# Fitting a helical minibinder to an Rrf2 family regulator

How does a binder cover a surface where greasy and charged side chains lie side by side? Burying hydrocarbon is generally favorable, but taking water away from a polar group is costly unless a new partner replaces it. This site, on an Rrf2 family transcriptional regulator from Bacteroidota, poses that problem to a 93-residue minibinder.

Target sequence: MISKACKYGIRAAVFVASQADKNQKLNVKEIAREVDAPEAFTAKILQVLNKHRIITSLKGPYGGFYIEDFQLEQPVINIVNAIDGMAVFHECGLGLKRCAELHPCPMHDKFKAARETLRQVFQETTIRQLASALQEGTSFINNLS

Starting binder: GMSEEEMEEKALEIAEEVVRFMNYEVRYARNNPGQGGREVLGTKEKRRKYLQKLYDEGKPVLKDMIKHYPEELREKVMKRFEELFKEFKEENQ

Modelled complex:
């Protein structure tokens, strides 16, 4: 499963992206309020996203976080890789330490197929696509589950 | 109400999120020696100091994350964090 940090990271990036047409920079407090997460936790997430150039930050009193047009085309999998790494797509989906090729559980092949499907969803979905759905007033949380 | 088992599971989950950022910072520094990585990982002493810095930065983040939870759960989270940090330190020395 992807981490809590990763889930909030996707939501934060999508929220910032939804404001791109307004040329608006957002501070940590605004983003944390929108994604309903602690400010300090949100700040750490945004730092990671900025280091990987998924979002852009501007320092100073008139600064904040924003997404440039080229960043909108990034697949959501880049957020997963930045925060969690890619192991989530190659390890046991139940989080079992011992569910591996040595002792395949009865569900091993089904989890392997599900992980690849999940990876494809994250790879094929762009930040722009999710931000556009949010701006149209349509919630497609199901597209992420 | 949370059961004891639910509290233990949640405490581990929460503590792991902060340690994940600490692991991220070490991984980033290791992969970027010319962008500050050597300054924090280049010697054993620098690495020890950096891991302590990550702990000092992470602990307030963890406390902020759990500030609205019951005291029992907050105590379990902090205990798990200390255990995870000990393992983290051993793995990154």
């Amino acid at each position: 499963m992807i981490s809590k940090a990763c889930k909030y990271g996707i939501r934060a990036a999508v929220f910032v992206a939804s404001q791109a047409d307004k040329n608006q920079k957002l501070n940590v407090k605004e983003i944390a309020r929108e994604v309903d997460a602690p400010e300090a936790f949100t700040a750490k997430i945004l730092q990671v996203l900025n280091k990987h150039r998924i979002i852009t930050s501007l320092k100073g009193p008139y600064g904040g976080f924003y997404i440039e047009d080229f960043q909108l085309e990034q697949p959501v999998i880049n957020i997963v890789n930045a925060i969690d790494g890619m192991a989530v797509f190659h390890e046991c989906g139940l989080g079992l330490k011992r569910c591996a090729e040595l002792h395949p559980c009865p569900m091993h092949d089904k989890f392997k197929a599900a992980r690849e499907t999940l990876r494809q969803v994250f790879q094929e979905t762009t930040i722009r696509q999710l931000a556009s759905a949010l701006q149209e007033g349509t919630s497609f949380i199901n597209n992420l589950s | 109400g949370m059961s004891e088992e639910e509290m233990e599971e949640k405490a581990l989950e929460i503590a792991e999120e902060v340690v994940r950022f600490m692991n991220y910072e070490v991984r980033y520094a290791r992969n970027n020696p010319g962008q500050g990585g050597r300054e924090v990982l280049g010697t054993k002493e620098k690495r020890r100091k950096y891991l302590q810095k990550l702990y000092d930065e992470g602990k307030p983040v963890l406390k902020d994350m759990i500030k609205h939870y019951p005291e029992e759960l907050r105590e379990k989270v902090m205990k798990r964090f200390e255990e995870l940090f000990k393992e983290f330190k051993e793995e990154n020395q």

All structures and outcomes here are computed predictions, untested by experiment.

The target offers nonpolar F41, I45, V48 and I83 among positively charged K4, K44 and K51, polar S3 and H52, and negatively charged D84. The binder faces them with helices 1 and 3. Each variant carries one binder mutation and is compared with the parent, the best design so far. Target residues are always marked as such, and all others belong to the binder.

## 1. What does Y24A do in helix 1?

Computed binding goes up sharply, and the Y24A variant becomes the parent. The tyrosine lies against target V48, K51 and H52 and hydrogen bonds to that histidine, whereas alanine only grazes target A82 and I83. Elsewhere, R27 reaches target G85 and Y28 reaches target H52, while E17 loses a backbone hydrogen bond to target K4 and F21 leaves target V48. Despite its contacts, the large ring may keep the helix from settling well.

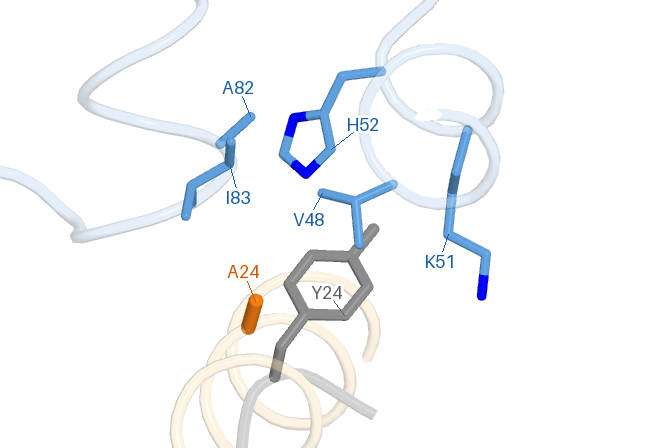
Y24A, with the old side chain gray, the new one orange, and target V48, K51, H52, A82 and I83 blue. Only one of the repeated predictions is pictured each time, with dashes for its possible hydrogen bonds; the text counts only contacts that most of the models share.

## 2. How does R20H fare, one turn away?

R20H ranks lower and is set aside. Arginine hydrogen bonds to target S3 and forms a salt bridge with target D84. Histidine hydrogen bonds to both, and to the backbone of target I83, but is usually neutral. In this parent, the added contacts apparently do not repay the lost charge pair.

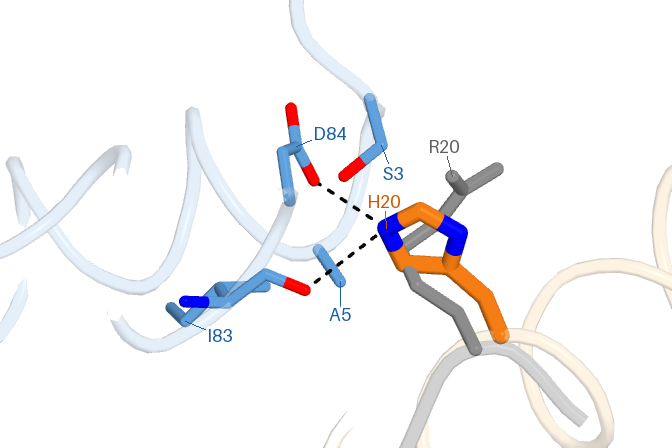
R20H beside target S3, A5, I83 and D84.

## 3. What follows when Y28Q trades a ring for an amide?

Predicted binding is far weaker, so the parent keeps Y28. This helix 1 tyrosine rests against target K51 and H52, offering a broad face that glutamine lacks. The variant cannot be placed reliably on the target, so its contacts are unknown and lost packing is only a plausible cause.

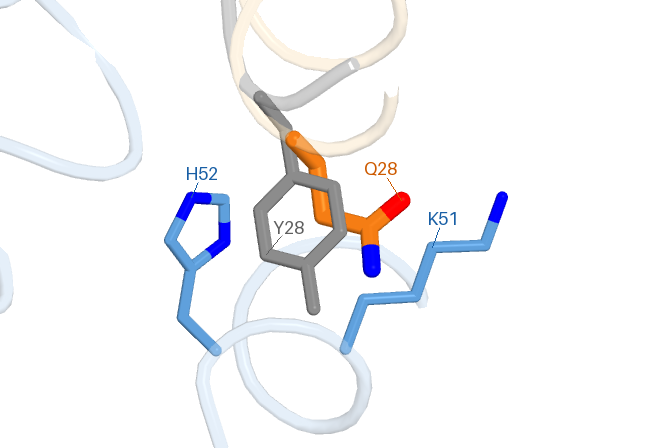
Y28Q with target K51 and H52.

## 4. What is the effect of shortening an acid with E17D?

Predicted affinity decreases, and E17 stays. From helix 1, glutamate hydrogen bonds to the backbone of target A5. Aspartate lacks that bond and lies against target F41. Since the charge is unchanged, the shorter reach is the likely problem.

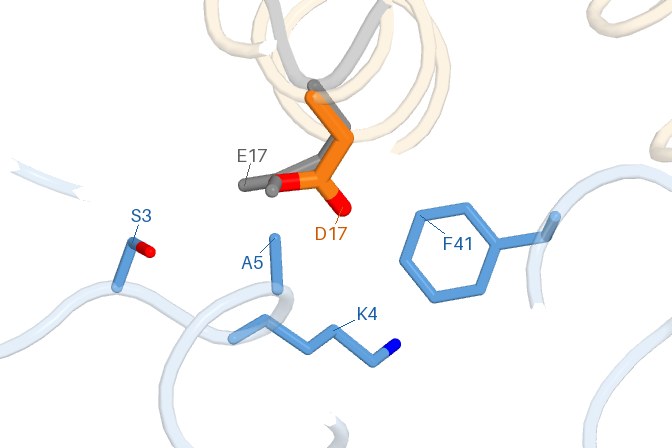
E17D near target S3, K4, A5 and F41.

## 5. How does helix 1 respond to R27F?

Computed binding drops steeply, and R27F is discarded. Arginine hydrogen bonds to the backbone of target A82 and I83 and touches target G85, where a helix gives way to a loop. Carbonyls at a helix end welcome hydrogen bond donors, which phenylalanine's ring lacks. That may explain the drop, though the variant's position on the target is too uncertain to show it.

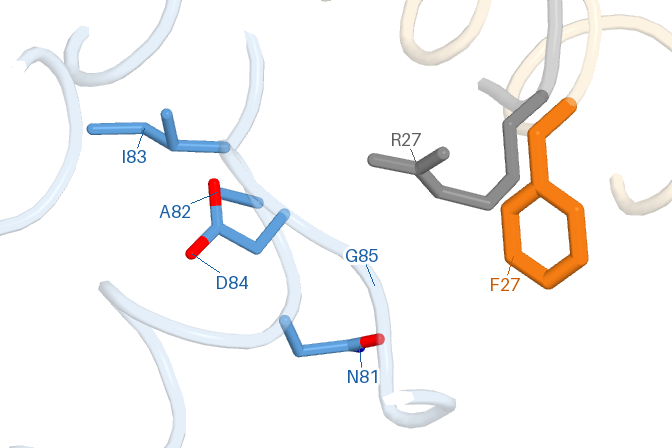
R27F alongside target N81, A82, I83, D84 and G85.

## 6. What happens when F21M replaces a ring with a flexible chain?

Predicted affinity increases, and F21M joins Y24A in the parent. Both side chains extend from helix 1 to target F41, K44 and I45, but methionine exchanges target A5 for target V48. Nearby, A24 settles against target I83, E25 meets target V48, and E13 pairs with target K4, although D64 lets go of target A40. Methionine can bend while staying nonpolar, so it may follow this uneven patch more closely.

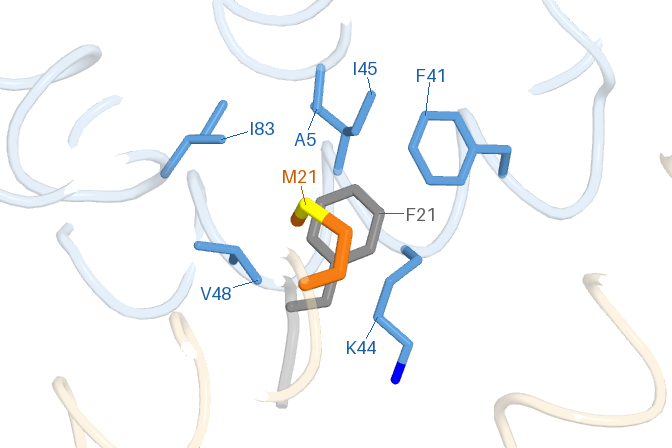
F21M among target A5, F41, K44, I45, V48 and I83.

## 7. Where does Y50Q, in helix 3, rank?

It ranks lower, leaving the parent unchanged. Tyrosine only brushes target K51, and glutamine makes no lasting contact. In helix 1, M21 loses target K44 while A24 gains target V48. The direct contacts explain little, but perhaps the ring helps hold the binder's helices in position.

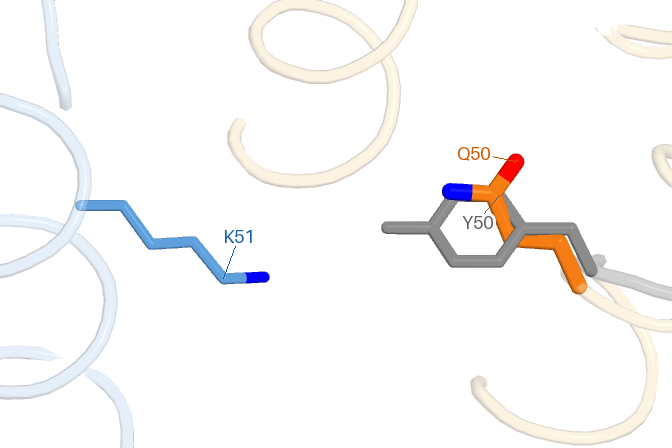
Y50Q with target K51.

## 8. What comes of adding two methyl groups with A24V?

Predicted binding becomes much weaker, and alanine is retained. Valine keeps the contact with target I83 and adds target V48. However, R20 loses its hydrogen bond to target S3, E25 leaves target V48, and R27 leaves target G85. With tyrosine also far behind alanine, this position seems to need a small side chain that lets its neighbors approach.

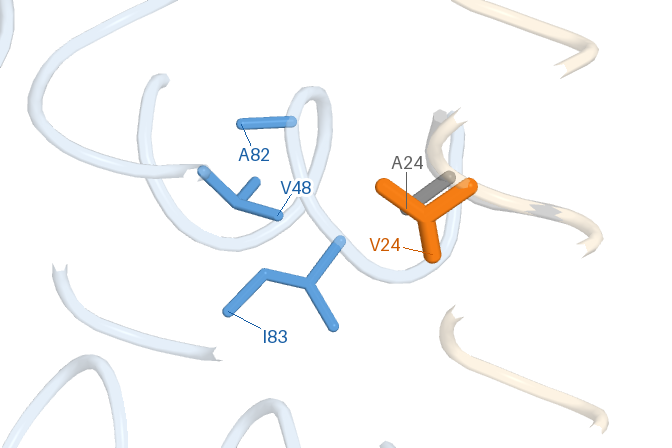
A24V facing target V48, A82 and I83.

## 9. How does a phenyl ring at R20F compare?

The R20F variant ranks far lower and is dropped. Phenylalanine touches target S3 and D84 but cannot reproduce arginine's hydrogen bond to the serine. M21 also loses target K44, and E25 loses target V48. A rigid hydrocarbon ring probably suits these polar groups poorly and disturbs the packing farther along helix 1.

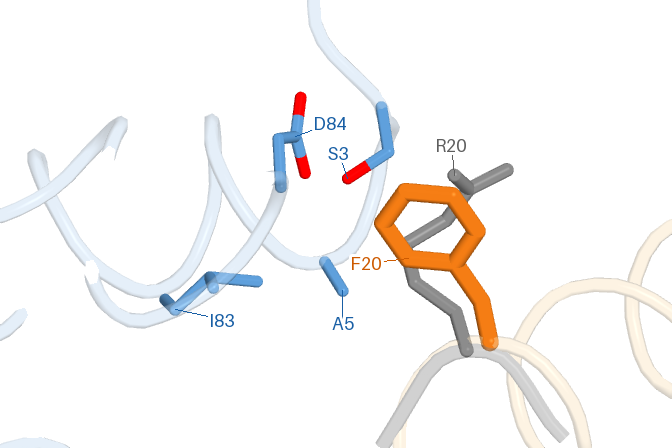
R20F next to target S3, A5, I83 and D84.

## 10. What if E17I makes an acidic position nonpolar?

Computed binding goes down, so glutamate remains. Isoleucine lies against target K4, A5 and F41 without the backbone hydrogen bond to target A5. R20 gains target A5 but loses its bond to target S3, R27 gains target D84, and E25 leaves target V48. Aspartate misses the same backbone bond, suggesting that glutamate's length and polarity are useful together.

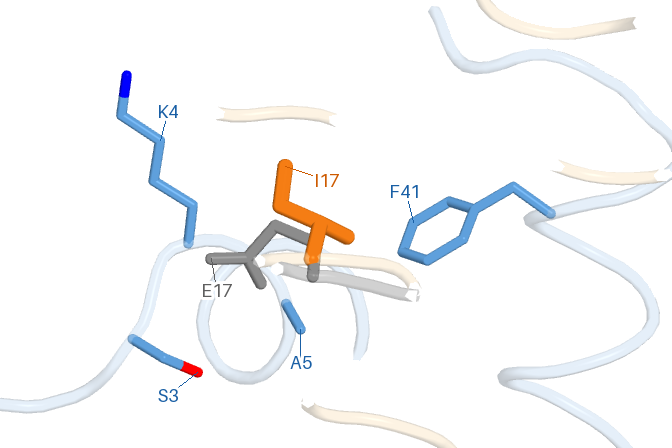
E17I with target S3, K4, A5 and F41.

## 11. What does reversing a charge with K10E do?

Predicted affinity is about the same, and the parent keeps K10. Neither side chain has a persistent target contact from this early part of helix 1, which is probably why either charge is tolerated.

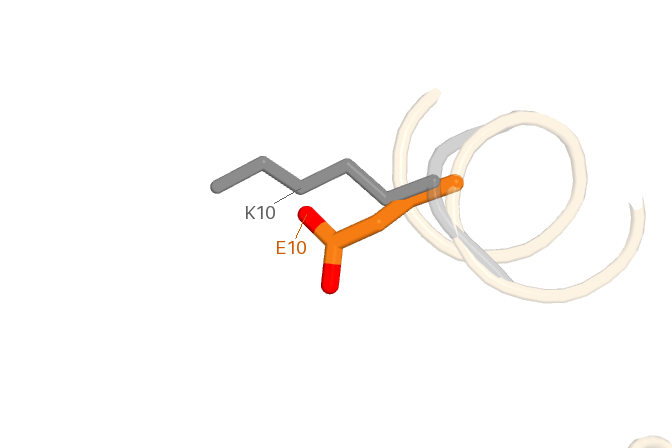
K10E, with no target residue close enough to be drawn.

## 12. How does tryptophan perform in R20W?

Predicted affinity decreases greatly, and R20W is not kept. Arginine's hydrogen bond to target S3 disappears, and the indole merely skims target I83. M21 loses target F41, E25 loses target V48, and R27 loses its backbone bond to target A82. R27 does gain target D84, and D64 gains target A40. As with phenylalanine, a bulky ring appears to unsettle helix 1.

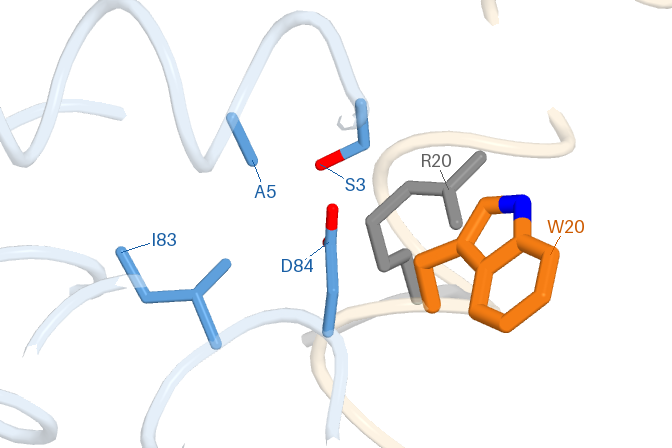
R20W near target S3, A5, I83 and D84.

## 13. What happens when E57Q removes a charge from helix 3?

Predicted binding is weaker, so E57 stays. Glutamate forms a salt bridge with target K44, which the similarly sized glutamine hardly contacts. E25 also slips off target V48. Because the shape changes so little, the negative charge is probably what counts.

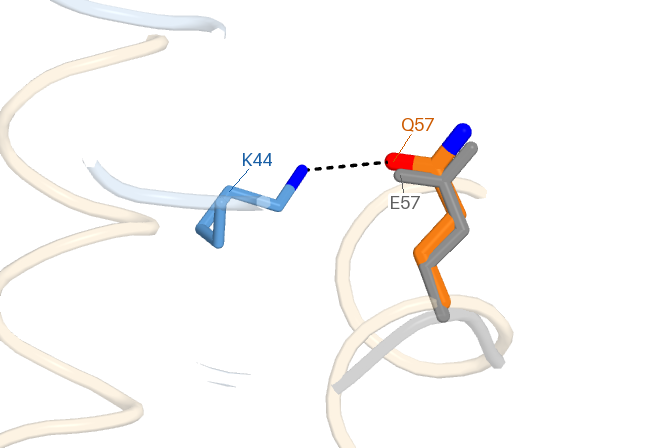
E57Q opposite target K44.

## 14. What does the same exchange, E25Q, do in helix 1?

Computed binding falls a long way, and the parent stands. E25 forms salt bridges with target K44 and K51 while resting against target V48. Glutamine makes only glancing contact with target K44, Q47 and V48. Glutamate seems well matched to this mixed surface, with a hydrocarbon stem for the valine and a charged tip for the lysines.

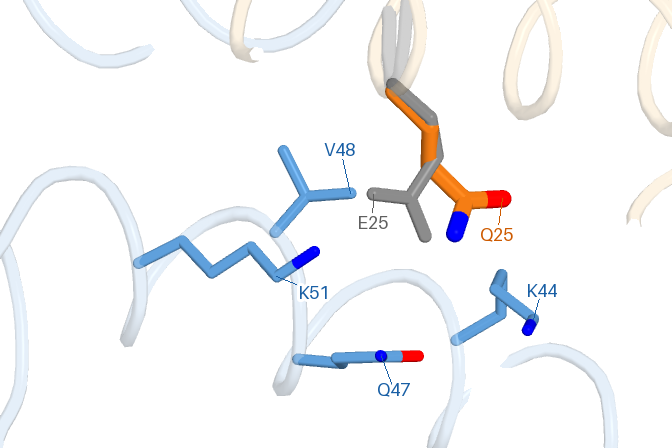
E25Q among target K44, Q47, V48 and K51.

## 15. How does a branched side chain fare in Y28I?

Y28I ranks far below the parent and is set aside. Isoleucine still touches target K51 and H52, and both it and A24 pick up target V48. It lacks the hydrogen bond that tyrosine makes to the backbone of target K51 in this parent. Taken with Y28Q, this suggests a preference for tyrosine's flat ring, its hydroxyl, or both.

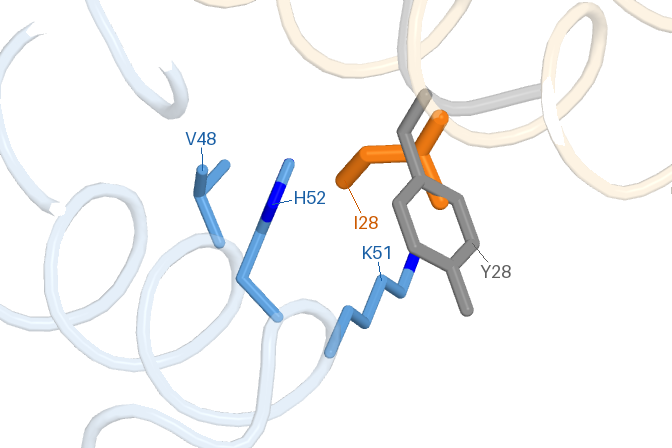
Y28I beside target V48, K51 and H52.

## 16. What is the effect of one more carbon in V61L?

Computed binding holds roughly steady, and V61 is retained. Either side chain reaches from helix 3 to target A40 and F41, though with leucine E25 loses target V48. This nonpolar contact appears to have room for both sizes.

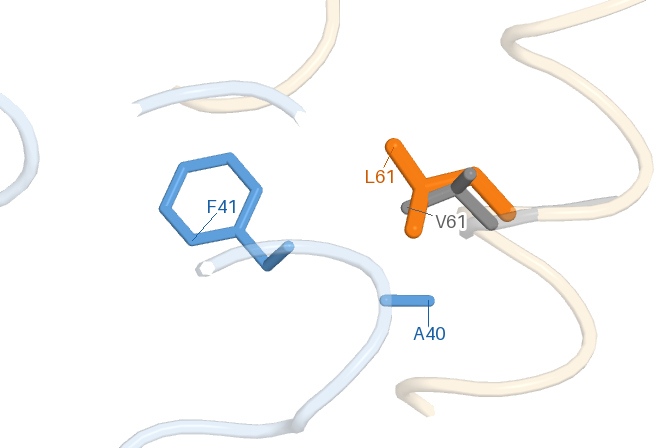
V61L against target A40 and F41.

## 17. Where does R20M, an uncharged chain, rank?

It ranks about level with the parent, which stays in place. Methionine gives up the hydrogen bond to target S3 and only brushes target S3, I83 and D84, while D64 gains target A40. Arginine's charge therefore seems dispensable in this parent. A flexible chain may avoid the crowding suspected for phenylalanine and tryptophan.

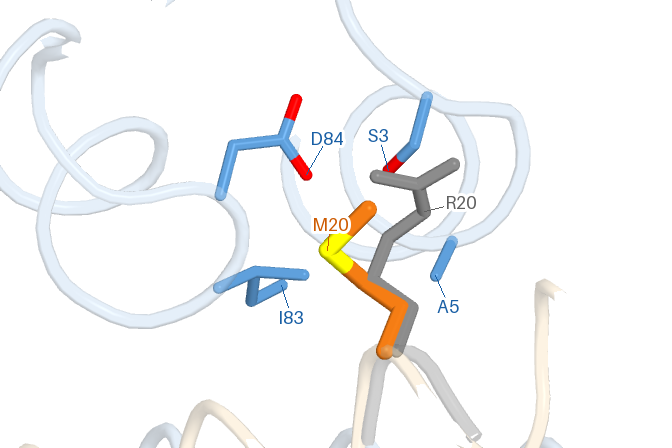
R20M with target S3, A5, I83 and D84.

## 18. What does R20H do in a parent carrying F21M?

Predicted binding is stronger, and R20H is carried forward. Histidine keeps arginine's hydrogen bond to target S3 and adds others to target D84 and the backbone of target I83. D64 gains target A40. Lost are the salt bridge from E13 to target K4 and the backbone bonds from E17 to target A5 and from R27 to target A82.

A compact polar ring plausibly satisfies groups that the larger rings cannot. Yet the same mutation ranks lower in variant 2, whose parent differs only at position 21. Arginine has a salt bridge to target D84 there that is not evident here, so replacing it may now cost less.

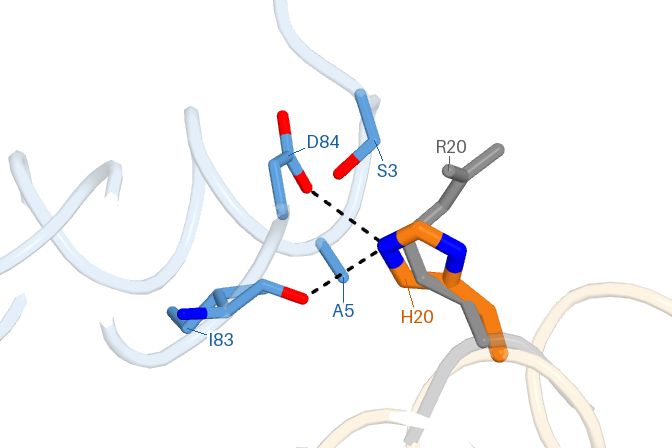
R20H in the M21 parent, with target S3, A5, I83 and D84.

## What does this target want from a binder?

The best design combines Y24A, F21M and R20H and ranks far higher than the start, with a confidently predicted interface.

Final binder: GMSEEEMEEKALEIAEEVVHMMNAEVRYARNNPGQGGREVLGTKEKRRKYLQKLYDEGKPVLKDMIKHYPEELREKVMKRFEELFKEFKEENQ

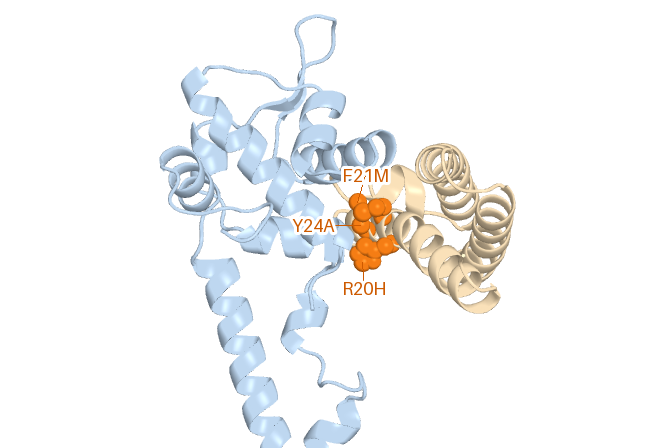
The final complex, with the target pale blue, the binder pale orange, and the changed side chains H20, M21 and A24 as orange spheres.

The predictions favor an interface carried mainly by helix 1. At its center, they favor flexible, nonpolar M21 against target F41, I45 and V48, and small A24 against target I83. Around these, they favor E25 between target K44 and K51, R27 donating to the backbone of target I83, and Y28 across target K51 and H52. Histidine is preferred at position 20, beside target S3 and D84, when position 21 is methionine. E17 outranks aspartate and isoleucine, although its backbone bond is absent from the final model.

On helix 3, the predictions favor a negative charge at position 57 for target K44, accept valine or leucine at 61, and prefer tyrosine to glutamine at 50.

They disfavor extra bulk at 24, large greasy rings at 20, neutral amides at 25 and 57, phenylalanine at 27, and glutamine or isoleucine at 28. A side chain that touches more of the target does not necessarily raise predicted affinity, so each mutation is best judged together with its neighbors.